Engineer: The target is a DUF1492 domain-containing protein, or possibly one domain of it: MTKKELQRIYLLDLRISADIKELEKLNSLKYSIRSPSDFGEKVQSSVRNDNDLIEKIVDLETKINRNISELINLREDYKKKISDVDEEYGILLNLRYIQCLKWHEIAKIMHRSVEMIYKMHGKALNLIKDL

The starting nanobody is: AVQLQASGGGFVQPGGSLRLSCAASGFLFSLYAMGWFRQAPGKEREFVSAISPGTGETYYADSVKGRFTISRDNSKNTVYLQMNSLRAEDTATYYCAAKVGVVGLILEDADYWGQGTQVTVSS

Backbone model:
């Protein structure tokens, strides 16, 4: 396994998170377009914009759900591949690429300096290069 | 308007139990990791527990493992912390937090934070 392959979980999670934030913005716009009915002449414009906005929302929800399913499958696949790695290096890879922790967070959990974590990471990648 | 409303704190004797609740609104709750942090006076805020979206995987700080249980109810947009076998060291303000993303183990950079609820364990 390469570092690029391991980073797919992180990159897909970033995509999903960005898409969720966009979906929340679109949902907020949907409720803002529902103006009070005390100004009737705005209803026609709101109806047309609602249909276009609803289509974007549905498309984005579909994309999010597909990407979540892919992320869950990648996570389970990578957990299996990493499970055979030497315990200490396997833990580091799980924390970094499965749980997507920052380097300083990993250092705290493993009770190591950040510098040692970087050195261990290089060795861990070499251990998995043929998997 | 995002809101995280924590409740359920109070005074309890050592060995007692409390159940914290955090009601959420203004975001897509079922797609967020939810968690609890705590802060005692003069100390840094520390991680207590988290629960992932989707699969509902749970995570605990070593100091609370076996005593605390996190759970969520997506139909009520609420996360819970059941605290059993409470100790004086558990005395703190407890904060709920939310972070977008499917991989949600650490919430130190959470998107949203609640105001907290006080838990006091004293005889």
């Amino acid at each position: 396994m390469t570092k690029k392959e391991l980073q797919r979980i992180y990159l897909l999670d970033l995509r999903i998170s960005a898409d969720i934030k966009e979906l929340e913005k679109l949902n907020s716009l949907k409720y803002s377009i529902r103006s009070p009915s005390d100004f009737g002449e705005k209803v026609q414009s709101s109806v047309r914009n609602d249909n276009d906005l609803i289509e974007k929302i549905v498309d984005l929800e579909t994309k999010i759900n597909r990407n979540i399913s892919e992320l869950i499958n990648l996570r389970e696949d990578y957990k299996k591949k990493i499970s055979d790695v030497d315990e200490e290096y396997g833990i580091l890879l799980n924390l970094r690429y499965i749980q997507c922790l920052k380097w300083h967070e990993i250092a705290k959990i493993m009770h190591r300096s950040v510098e040692m974590i970087y050195k261990m990471h290089g060795k861990a990648l070499n251990l998995i290069k043929d998997l | 308007a995002v809101q995280l409303q924590a409740s359920g704190g109070g005074f309890v004797q050592p060995g007692g139990s409390l159940r914290l609740s955090c009601a959420a609104s203004g975001f897509l709750f079922s797609l967020y990791a939810m968690g609890w942090f705590r802060q005692a006076p003069g100390k840094e805020r520390e991680f207590v527990s988290a629960i992932s979206p989707g699969t509902g995987e749970t995570y605990y700080a070593d100091s609370v493992k076996g005593r605390f249980t996190i759970s969520r109810d997506n139909s009520k947009n609420t996360v819970y912390l059941q605290m059993n076998s409470l100790r004086a060291e558990d005395t703190a303000t407890y904060y709920c937090a939310a972070k977008v993303g499917v991989v949600g183990l650490i919430l130190e950079d959470a998107d949203y934070w609640g105001q907290g609820t006080q838990v006091t364990v004293s005889s």

How does it sit?

Analyst: Every structure and binding effect here is a computed prediction, not a measurement. Numbering runs sequentially along each chain, not by an antibody scheme.

The nanobody covers a mostly helical surface. In CDR3, V100 rests on target S17, I20 and K21, and V102 on target I16, I68 and L71. The backbones of V102 and V103 hydrogen-bond to target D13, while D111 and Y112 hold target K21. CDR1's L28 and Y32 engage target E24, and CDR2's E57 and Y59 reach target R75.

Engineer: I'm tempted to drop F27Y. Would I miss a better binder?

Analyst: No, drop it; predicted binding declines sharply. F27 in CDR1 only grazes target E24, yet adding a hydroxyl leaves the mutant without a reliable pose. That light contact doesn't explain the loss.

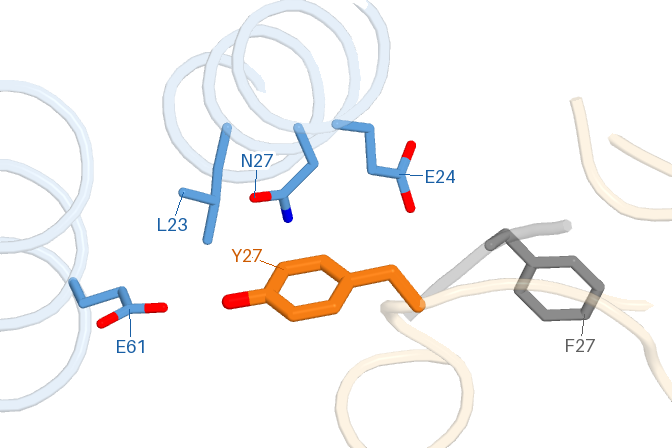
F27Y is laid onto the baseline's pose near target L23, E24 and N27, with the old side chain gray, the new one orange and target residues blue. Only one of the repeated predictions is pictured each time, with dashes for its possible hydrogen bonds; the text goes by what most predictions agree on, which may be fewer bonds.

Engineer: Does V100T+V102S improve binding?

Analyst: No, modelled binding is far worse, with no dependable placement. Both valines touch hydrophobic target residues, including I20 and L71. Hydroxyl-bearing replacements probably suit that surface poorly, though either could be responsible.

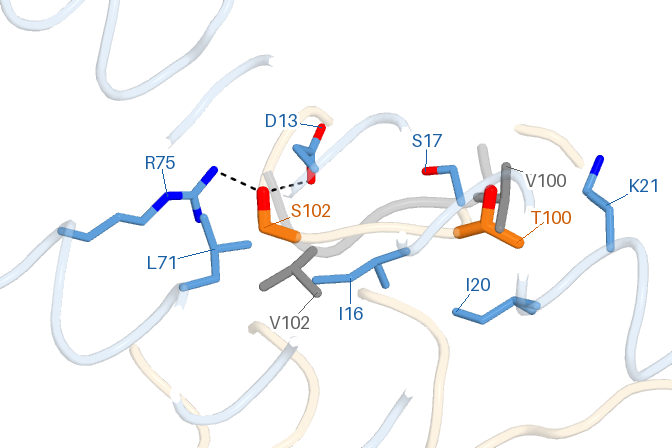
V100T+V102S is shown with target D13, I16, I20 and L71.

Engineer: If G101K+I106K were built, would it beat the baseline?

Analyst: Probably not; it's expected to fall short. Binder G101 skims target D13 and S17, and I106 lies against target L101 and E105. The new pose is uncertain, but lysines might crowd the first site and put charge against leucine at the second.

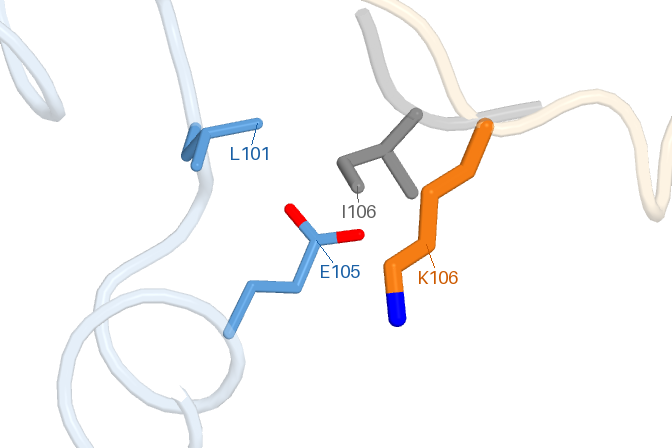
I106K is shown beside target L101 and E105.

Engineer: Does F27N+V103L improve binding, or is it a liability?

Analyst: It's a predicted liability, and no clear pose emerges. Binder V103 fits against target D13, Q99 and C100, where leucine may be too long. Losing the binder's F27 ring could matter too.

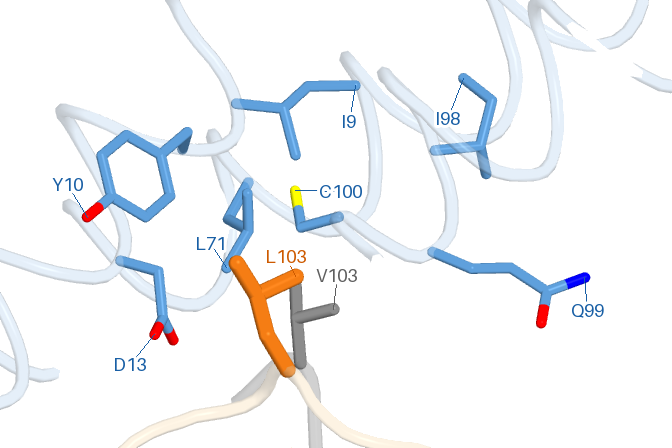
V103L appears among target D13, I98, Q99 and C100.

Engineer: Would dropping Y59W+V100L mean missing a better binder?

Analyst: No, computed binding falls steeply. Tryptophan lacks the hydroxyl that Y59 offers target R75, and leucine may overfill V100's place against the target helix. With no trustworthy pose, both explanations are tentative.

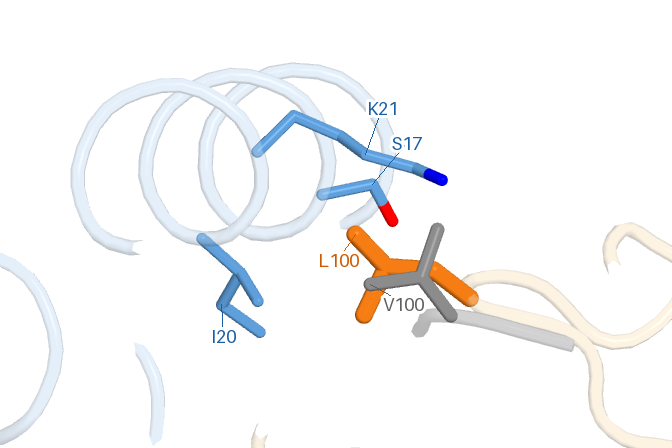
V100L is laid onto the baseline's pose beside target S17, I20 and K21.

Engineer: Does Y32K+V103N improve binding?

Analyst: No, it's predicted to be much worse, with no settled pose. Binder Y32 both hydrogen-bonds to and leans on target E24. Lysine offers a complementary charge but no ring, while asparagine makes the binder's 103 side chain polar, so lost packing is a plausible cause.

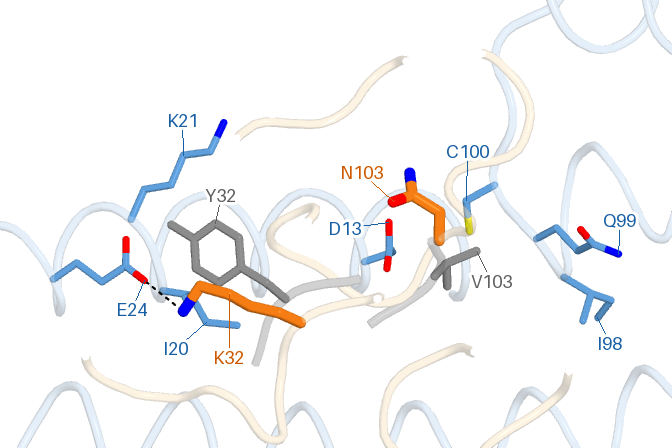
Y32K+V103N is shown with target D13, E24, Q99 and C100.

Engineer: Assuming L105K+D111T were built, would it win?

Analyst: Probably not; modelled binding is weaker and the placement uncertain. Binder L105 touches target Q99, and D111 forms a salt bridge with target K21. Threonine cannot supply that charge, which may contribute.

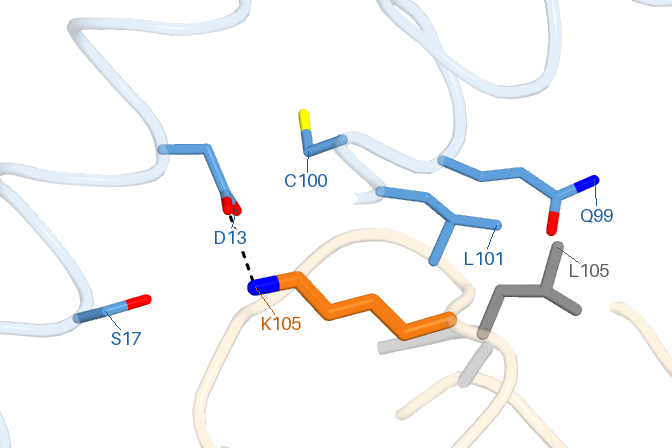
L105K appears near target Q99, C100 and L101.

Engineer: Is V102Y+L107S an improvement or a liability?

Analyst: It's a large predicted improvement and becomes the baseline. Y102 keeps the backbone bond to target D13 and contacts target I68 and L71, though no longer I16. S107 brushes target E105, where leucine had no consistent contact. The ring may cover the hydrophobic patch better, but this pair doesn't separate the two mutations.

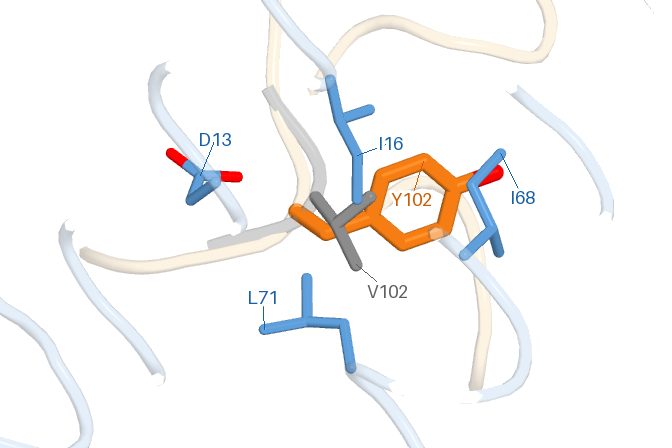
V102Y is shown with target D13, I16, I68 and L71.

Engineer: I'm tempted to skip Y102V+G104R. Would I lose a better binder?

Analyst: No, expected binding declines. Valine retains target D13 and L71 but loses I68. Binder G104 has a backbone-to-backbone hydrogen bond with target Q99, whereas arginine only skims that area. Either loss could count.

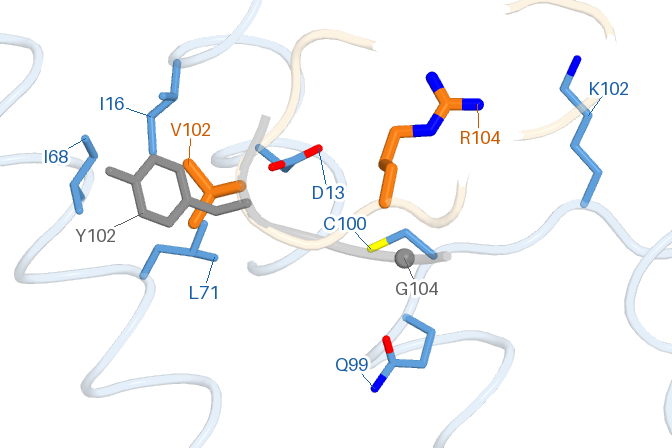
Y102V+G104R appears with target D13, I68, L71 and Q99.

Engineer: Does G104P improve binding?

Analyst: Yes, in the prediction, and it joins the baseline. Proline trades the backbone bond for packing against target Q99 and L101, while binder V103 stops packing against target D13. The ring's contacts, or a stiffer loop, may outweigh those losses; flexible arginine would give no such restraint.

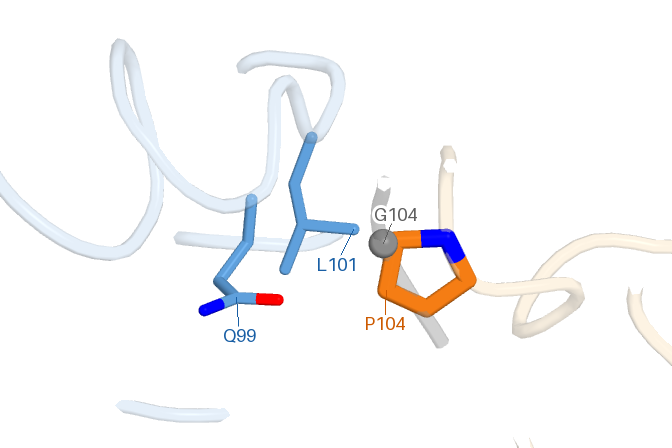
G104P is shown beside target Q99 and L101.

Engineer: If L28T+Y102V were built, would it beat that baseline?

Analyst: Probably not; it's predicted to fall far short. T28 gains a hydrogen bond to target E24 but loses target L23. V102 keeps tyrosine's partners, and new contacts appear elsewhere, including binder E44 with target K108. The contacts don't readily explain so large a drop.

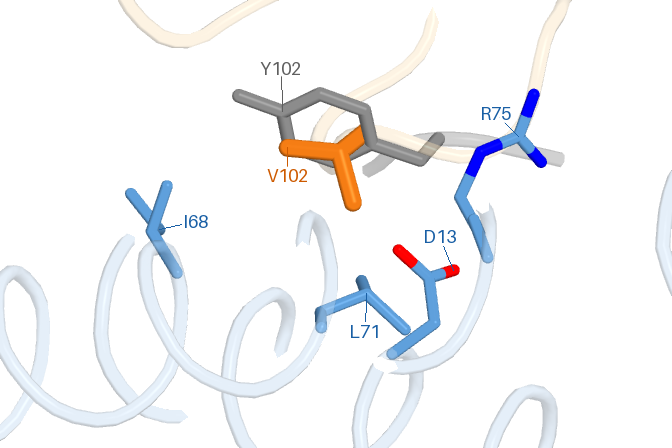
Y102V is shown with target D13, I68, L71 and R75.

Engineer: Does G54V+V100A help, or is it a liability?

Analyst: It helps computed binding, and both mutations carry forward. V54 in CDR2 reaches target I68, where glycine had no steady partner. A100 keeps its backbone bond to target S17 and its packing with S17 and I20, but lets go of K21. Binder L31, Y32 and E44 gain contacts with target I64, I20 and K108, respectively. Added hydrophobic contact, closer seating or both could explain it.

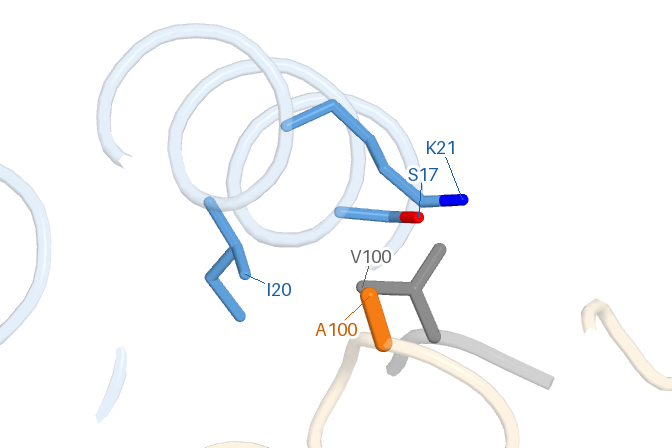
V100A appears beside target S17, I20 and K21.

Engineer: Would leaving out Y32E+A100H cost me a better binder?

Analyst: No, predicted binding drops heavily, and the pose is unresolved. Glutamate would replace Y32's ring with a like charge near target E24. Histidine may be too bulky for alanine's spot against target S17 and I20.

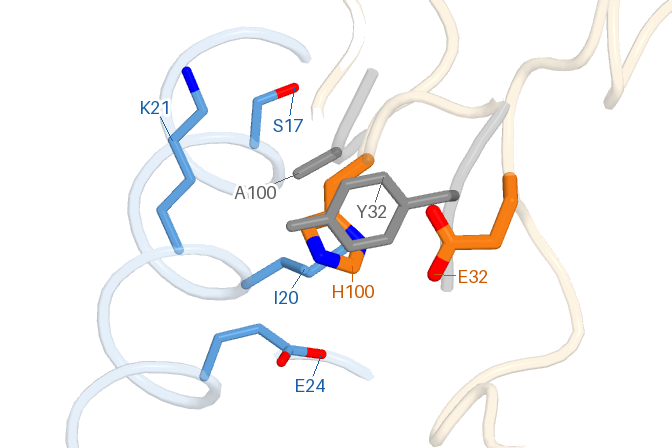
Y32E+A100H is shown with target S17, I20, K21 and E24.

Engineer: Does L28T alone improve binding?

Analyst: No, it's modelled as roughly neutral, so L28 stays. The extra hydrogen bond to target E24 may offset losing target L23 and the bond from binder Y112 to target K21. This points to Y102V as the main problem in L28T+Y102V, although the baseline differs.

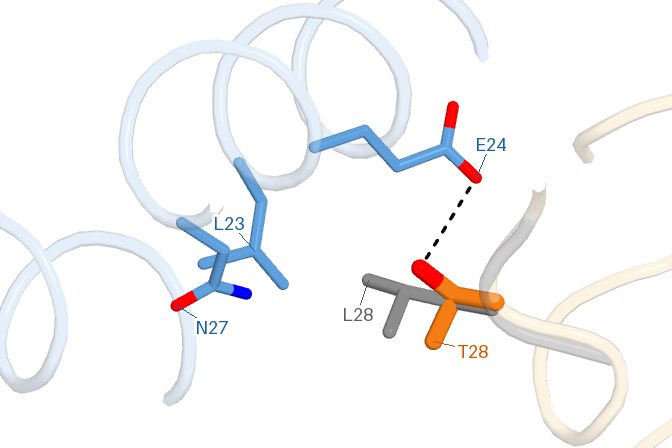
L28T appears near target L23, E24 and N27.

Engineer: Assuming Y102L+P104V were built, would it come out ahead?

Analyst: Probably not; expected binding is far weaker. In this baseline, Y102 lies against target L71, I72 and R75. Leucine still finds hydrophobic partners, but its backbone bonds to target R75 instead of D13. V104 presses on target Q99, which proline now only grazes. Binder L31, Y59 and V103 lose contacts with target I64, R75 and D13, respectively, suggesting a shifted interface.

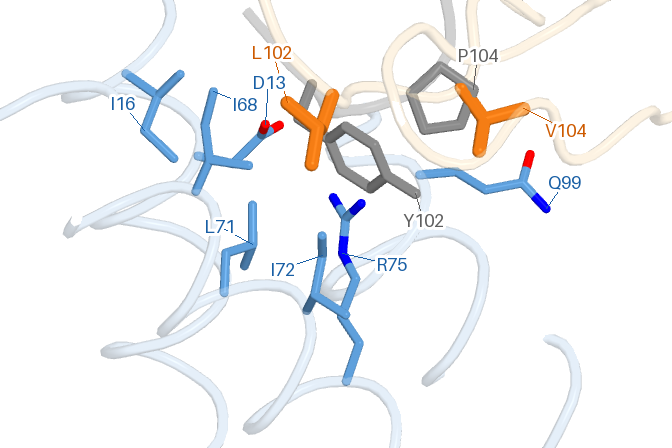
Y102L+P104V is shown with target D13, L71, I72, R75 and Q99.

Engineer: Which design ranks highest overall?

Analyst: The one carrying G54V+V100A+V102Y+G104P+L107S, which has a confidently modelled interface and far better predicted binding than the start. Its sequence is: AVQLQASGGGFVQPGGSLRLSCAASGFLFSLYAMGWFRQAPGKEREFVSAISPVTGETYYADSVKGRFTISRDNSKNTVYLQMNSLRAEDTATYYCAAKAGYVPLISEDADYWGQGTQVTVSS

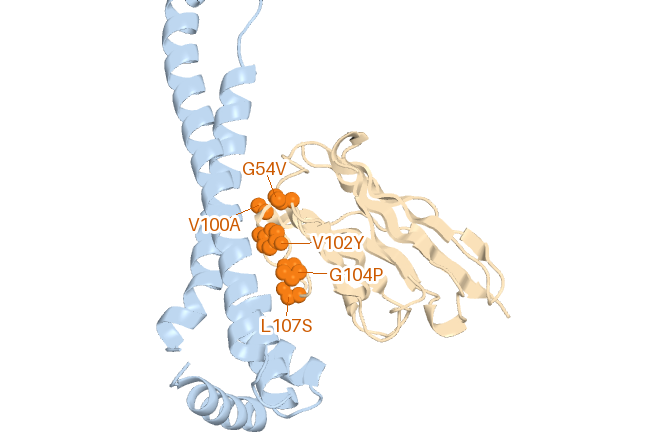
The whole final complex is shown with the target pale blue, the binder pale orange and side chains that differ from the start as orange spheres.

Engineer: What does this target want from a binder?

Analyst: The predictions favor a CDR3 whose backbone bonds to target D13 and S17. It carries a small alanine at 100 against target I20, tyrosine at 102 over target L71, I72 and R75, valine at 103 and proline at 104. A hydrophobic residue at binder 54 reaches target I68. Of the retained mutations, only proline's benefit is isolated, and serine's role at 107 is unclear.

Around that core, they favor keeping binder Y32 on target E24, Y59 on target R75, and acidic E44, E57 and D111 opposite the target's lysines. Binder 28 accepts leucine or threonine.

They argue against replacing binder F27 and, less certainly because the mutations come in pairs, against bulky or polar residues at 100, nonaromatic ones at 102, and new charges at 32, 101 or 104 through 106.